Biochemist: This site on a Hymenobacteraceae shikimate kinase mixes oily and aromatic side chains with charges of both signs. How does a binder cover the greasy patches without stranding a charge away from water?

The target sequence is: MRIFLVGMMGSGKTTLGRQLAQWLNYAFVDLDEHIVQQQGQSIAQIFEQQGQEYFRKLERQALEELVQKYERVVISTGGGAPCFFDNIYFINLHGESFFLDVPVEELVQRLLTQGQEERPLLAGKNIAELKSYLTETLTYRRQFYERAKHTISENSLSPESILSLLNL

The starting binder, with three helices, is: MKTPEERERDRQRAAAYRFLKRKIADLERSGDESEPARFRLRIARAALRVVESIKDLSSEVLAAIMDDDGA

Structural biologist: All structures and binding effects here are computed predictions, not measurements. Each variant makes two changes to the current lead, initially the starting binder, so neither can take sole credit or blame.

Biochemist: If the binder carried R18->Q and A47->L, would predicted binding get stronger?

Structural biologist: No, it would weaken sharply, with no reliable pose. In the lead, R18 on helix 1 pairs with target E48, and A47 on helix 2 sits against target Y133. Glutamine removes the charge, and leucine may crowd the ring.

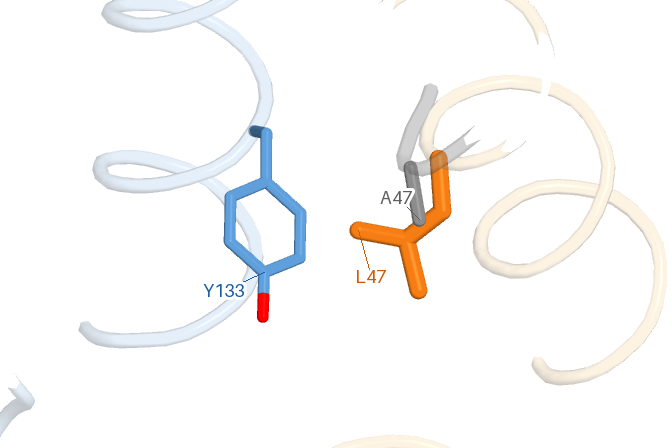
A47->L beside target Y133, with the old side chain gray, the new one orange and target residues blue. Here and below, any dashes link polar atoms that lie close in one sampled model; the text counts only contacts that most of the models share.

Biochemist: Say whether A47->G with G70->A raises predicted binding.

Structural biologist: It does, and this becomes the current lead. Glycine mostly withdraws from target Y133, while tail position 70 only grazes target Y140 either way. The contacts don't explain the gain.

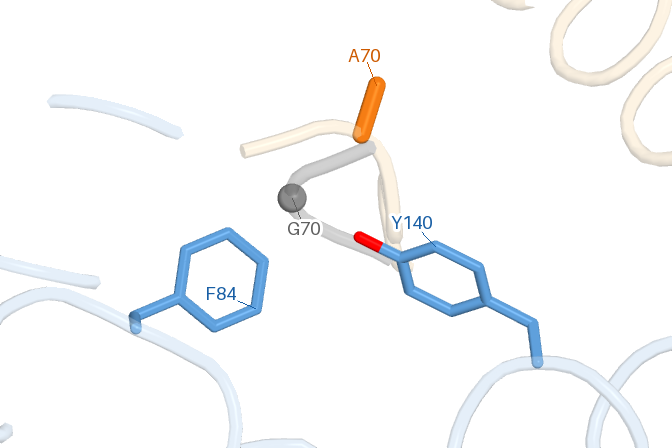
G70->A near target F84 and Y140.

Biochemist: Do Q12->P and R22->I improve the modelled affinity?

Structural biologist: No, modelled affinity drops. Q12 rests on target S42 and R22 hydrogen-bonds to the backbone of target E48; neither replacement keeps a steady contact. Proline may also distort helix 1.

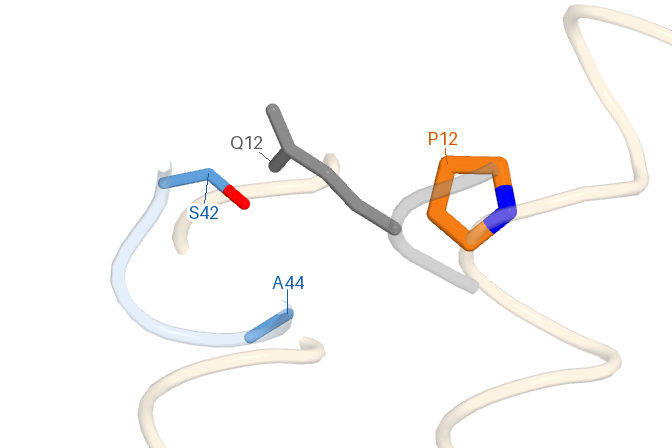
Q12->P near target S42 and A44.

Biochemist: If R18->Y and S53->Y were made, would predicted binding suffer or benefit?

Structural biologist: It would suffer badly, leaving no trustworthy placement. Tyrosine cannot reproduce R18's salt bridge to target E48. S53, ending helix 2, makes a backbone hydrogen bond to target N126, where a large ring may fit poorly.

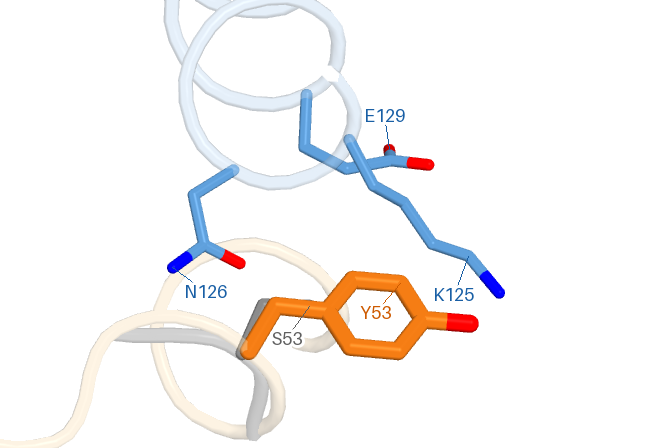
S53->Y near target K125, N126 and E129.

Biochemist: What would you expect from D67->N and D69->S?

Structural biologist: Expect weaker binding. In the tail, D67 forms salt bridges with target R56 and R141, and D69 with R141. N67 still hydrogen-bonds to R56, but S69 merely brushes target Y133. New contacts from binder I65, D68 and A70 apparently cannot replace the charge pairing.

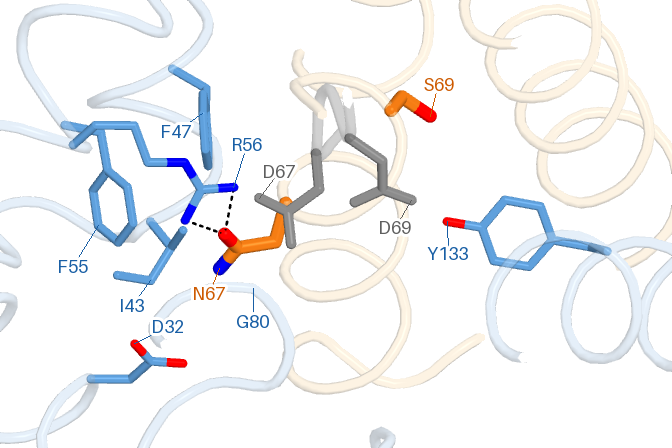
D67->N and D69->S amid target F47, R56 and Y133.

Biochemist: Do V50->H and A64->W leave the target bound more firmly in the model?

Structural biologist: No, far less firmly, and the pose becomes uncertain. V50 on helix 2 nestles against target E129 and L130; A64 on helix 3 touches target M9 and hydrogen-bonds through backbone to target Y133. Bulky rings may not fit these spaces.

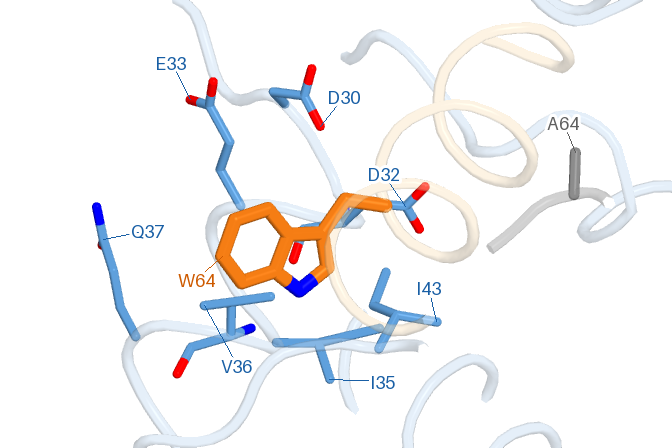
A64->W, laid onto the earlier design's pose, near target D32, V36 and I43.

Biochemist: With A15->I and A63->S, would predicted binding get stronger?

Structural biologist: Yes, it would, and both carry forward. I15 touches target A44 and E48 as alanine does, presumably with more nonpolar surface. S63 on helix 3 stays against target I43, and the binder's own I43 gains contact with target Y133.

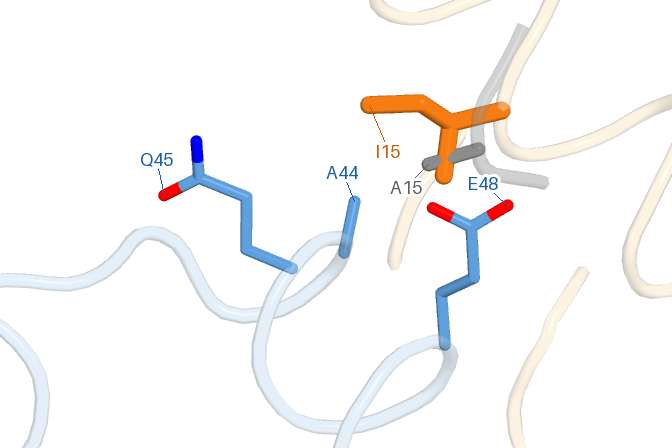
A15->I beside target A44, Q45 and E48.

Biochemist: Say whether R42->K with S53->H raises predicted binding.

Structural biologist: It doesn't; it lowers it. K42 on helix 2 keeps arginine's salt bridge to target E136, and H53 leans on target E129, which serine only skims in this lead. These contacts leave the decline unexplained.

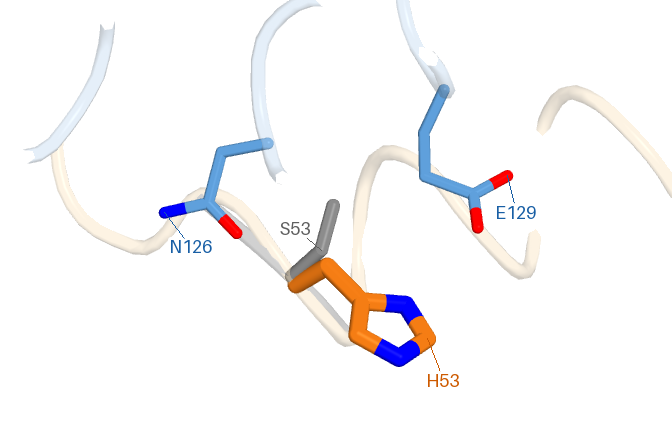
S53->H near target N126 and E129.

Biochemist: Do V50->K and I54->T improve the modelled affinity?

Structural biologist: No, modelled affinity plunges, and no dependable pose emerges. V50 and the loop residue I54 together cover target L112, L130 and their neighbors. A charge and a hydroxyl probably suit that oily patch poorly.

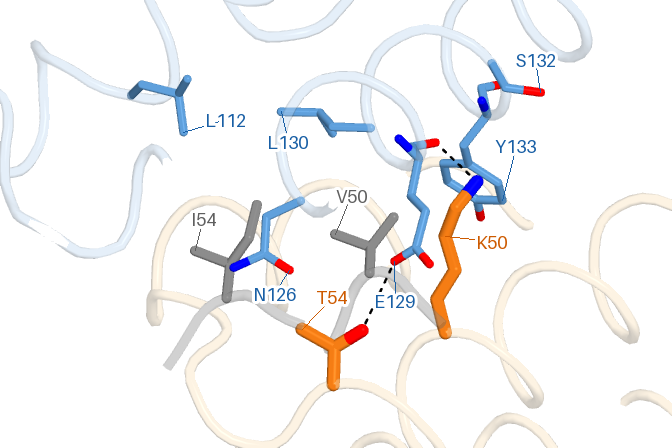
V50->K and I54->T near target L112, E129, L130 and Y133.

Biochemist: With D68->L and D69->I, would predicted binding suffer or benefit?

Structural biologist: It would suffer greatly. D68 packs against target Q52 with a backbone hydrogen bond, whereas leucine finds no stable partner. I69 gives up target Y140 and the R141 salt bridge, scarcely reaching Q52. Hydrocarbon seems a poor substitute for these acids.

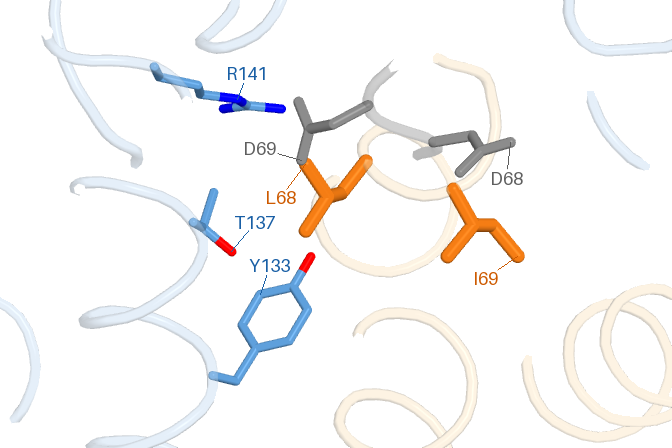
D69->I and D68->L near target Y133, T137 and R141, with the old binder laid onto the new pose.

Biochemist: What would you expect from F39->V and D67->E?

Structural biologist: Expect weaker binding. V39 on helix 2 still meets target Y140, though without a ring. Glutamate keeps the bridge to target R56, but loses R141 and approaches target D32 and E59, which may repel it. The same charge on a longer arm finds different neighbors.

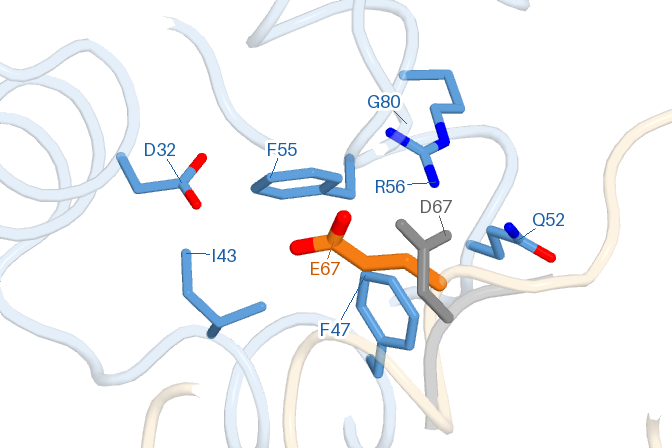
D67->E among target D32, F47, Q52 and R56.

Biochemist: Do F39->Q and S53->A leave the target bound more firmly in the model?

Structural biologist: No, much less firmly. Q39 still touches target Y140, and A53 settles against target E129. However, packing disappears between binder F19 and target E48, binder R42 and target E136, and binder D67 and target F47, suggesting a wider shift.

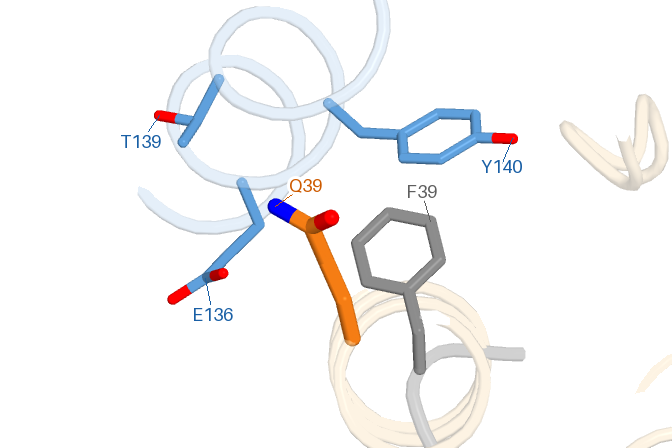
F39->Q near target E136, T139 and Y140.

Biochemist: If the binder carried Q12->D and F19->W, would predicted binding get stronger?

Structural biologist: Yes, it would, making this the current lead. Q12 has no steady partner by now, whereas D12 hydrogen-bonds to target S42 and touches A44. Tryptophan's larger ring keeps target F47 and E48 and adds G51. Binder R11 also engages target S42 and Q45, so better seating of helix 1 plausibly outweighs some lost tail packing.

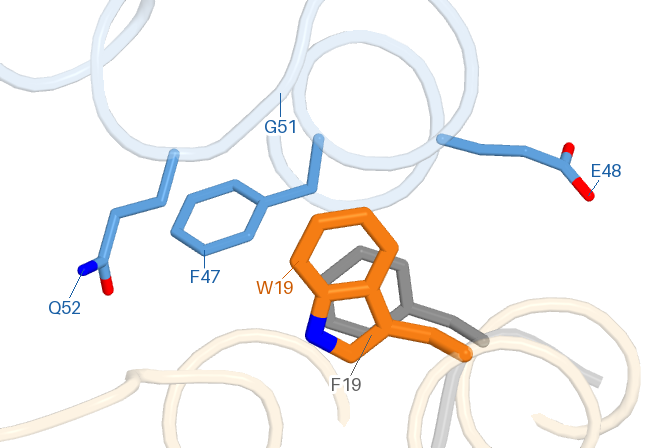
F19->W beside target F47, E48, G51 and Q52.

Biochemist: Say whether S53->A with D67->R raises predicted binding.

Structural biologist: It doesn't; it lowers it steeply. A53 gains a backbone hydrogen bond to target N126. R67 pairs with target D32 but forfeits the bridges to target R56 and R141, and binder W19 and I43 lose contacts. A new salt bridge need not repay those it displaces.

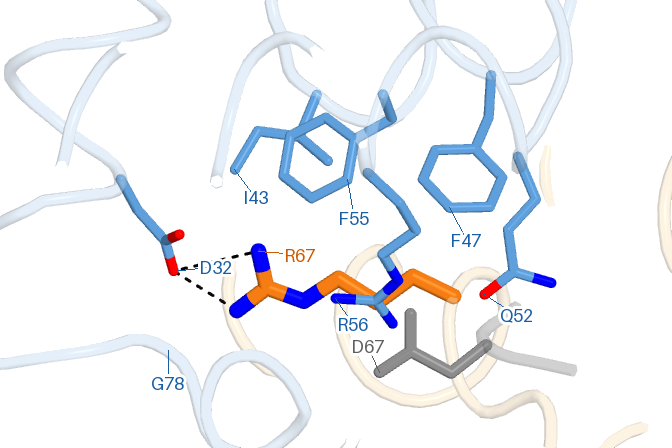
D67->R among target D32, F47 and R56.

Biochemist: Do M66->V and D67->R improve the modelled affinity?

Structural biologist: No, modelled affinity drops heavily. M66 on helix 3 spans target A44 and F47; the shorter valine reaches only F47. R67 again finds target D32, but lies near the like charge of target R56, a likely penalty.

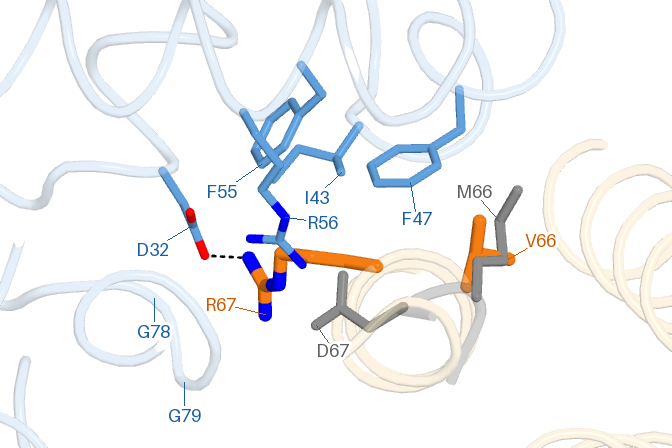
D67->R and M66->V near target D32, I43, F47 and R56.

Biochemist: With S53->A and M66->V, would predicted binding suffer or benefit?

Structural biologist: It would suffer severely, even with D67 intact. A53 again bonds through backbone to target N126, V66 again misses target A44, and binder R11, W19 and I43 lose contacts. Every pairing of S53->A, M66->V and D67->R fares badly, so no single one explains all the losses.

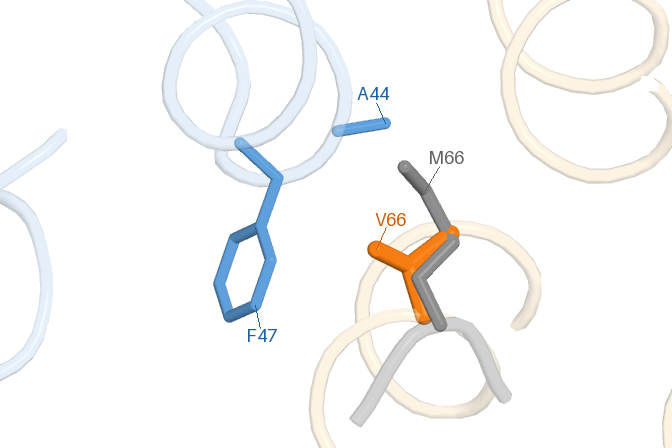
M66->V beside target A44 and F47.

Biochemist: What would you expect from W19->H and R49->E?

Structural biologist: Expect much weaker binding. The smaller, more polar histidine holds none of tryptophan's contacts with target F47, E48 and G51. On helix 2, R49's salt bridge to target E129 gives way to an acid facing an acid, probably repulsive.

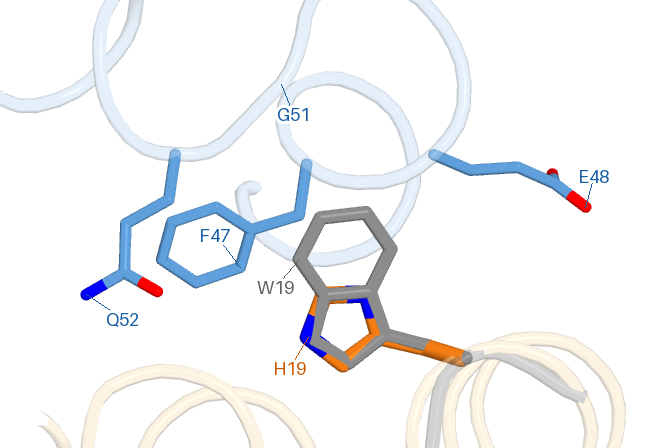
W19->H near target F47, E48, G51 and Q52.

Biochemist: Do D12->F and I54->V leave the target bound more firmly in the model?

Structural biologist: No, far less firmly. F12 touches target S42 and A44 but loses the hydrogen bond to S42, as does binder R11. Valine, one carbon shorter than isoleucine, leaves target L130 and hardly reaches L112, probably uncovering the oily patch.

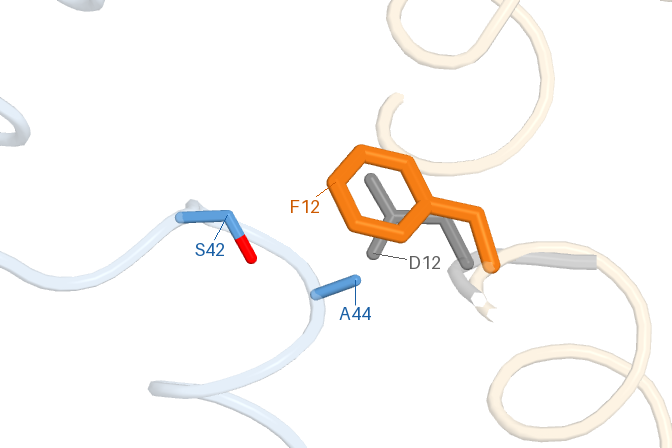
D12->F beside target S42 and A44.

Biochemist: Which design comes out best?

Structural biologist: The one carrying Q12->D, A15->I, F19->W, A47->G, A63->S and G70->A. It is predicted to bind far better than the start, with a confidently modelled interface.

Its sequence is: MKTPEERERDRDRAIAYRWLKRKIADLERSGDESEPARFRLRIARAGLRVVESIKDLSSEVLSAIMDDDAA

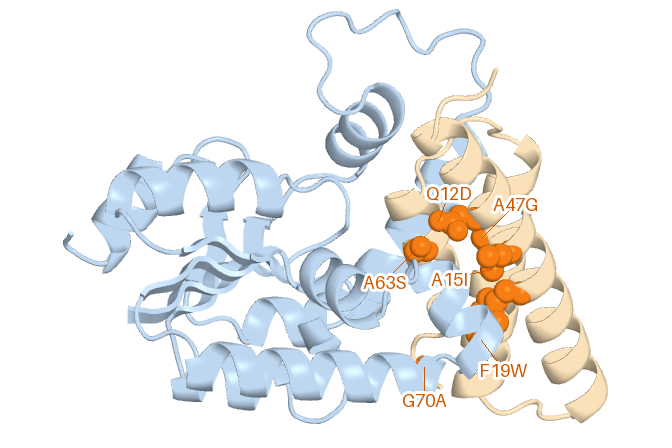
The final complex, with the target pale blue, the binder pale orange and side chains that differ from the start as orange spheres.

Biochemist: So what does this target want from a binder?

Structural biologist: With the caveat that changes come in pairs, the predictions favor a large aromatic at binder position 19 against target F47, isoleucine at 15 over target A44, and hydrogen-bonding side chains at 11 and 12 for target S42. They favor nonpolar V50 and I54 over the target's leucines, M66 across target A44 and F47, F39 against target Y140, and small residues at 47, 53 and 64.

Binder arginines at 18, 42 and 49 suit target E48, E136 and E129, while tail aspartates at 67 to 69 suit the region around target Q52, R56 and R141. The predictions argue against removing or reversing those charges, lengthening D67, putting proline in helix 1, adding bulk at the small positions, and shortening the nonpolar side chains or making them polar.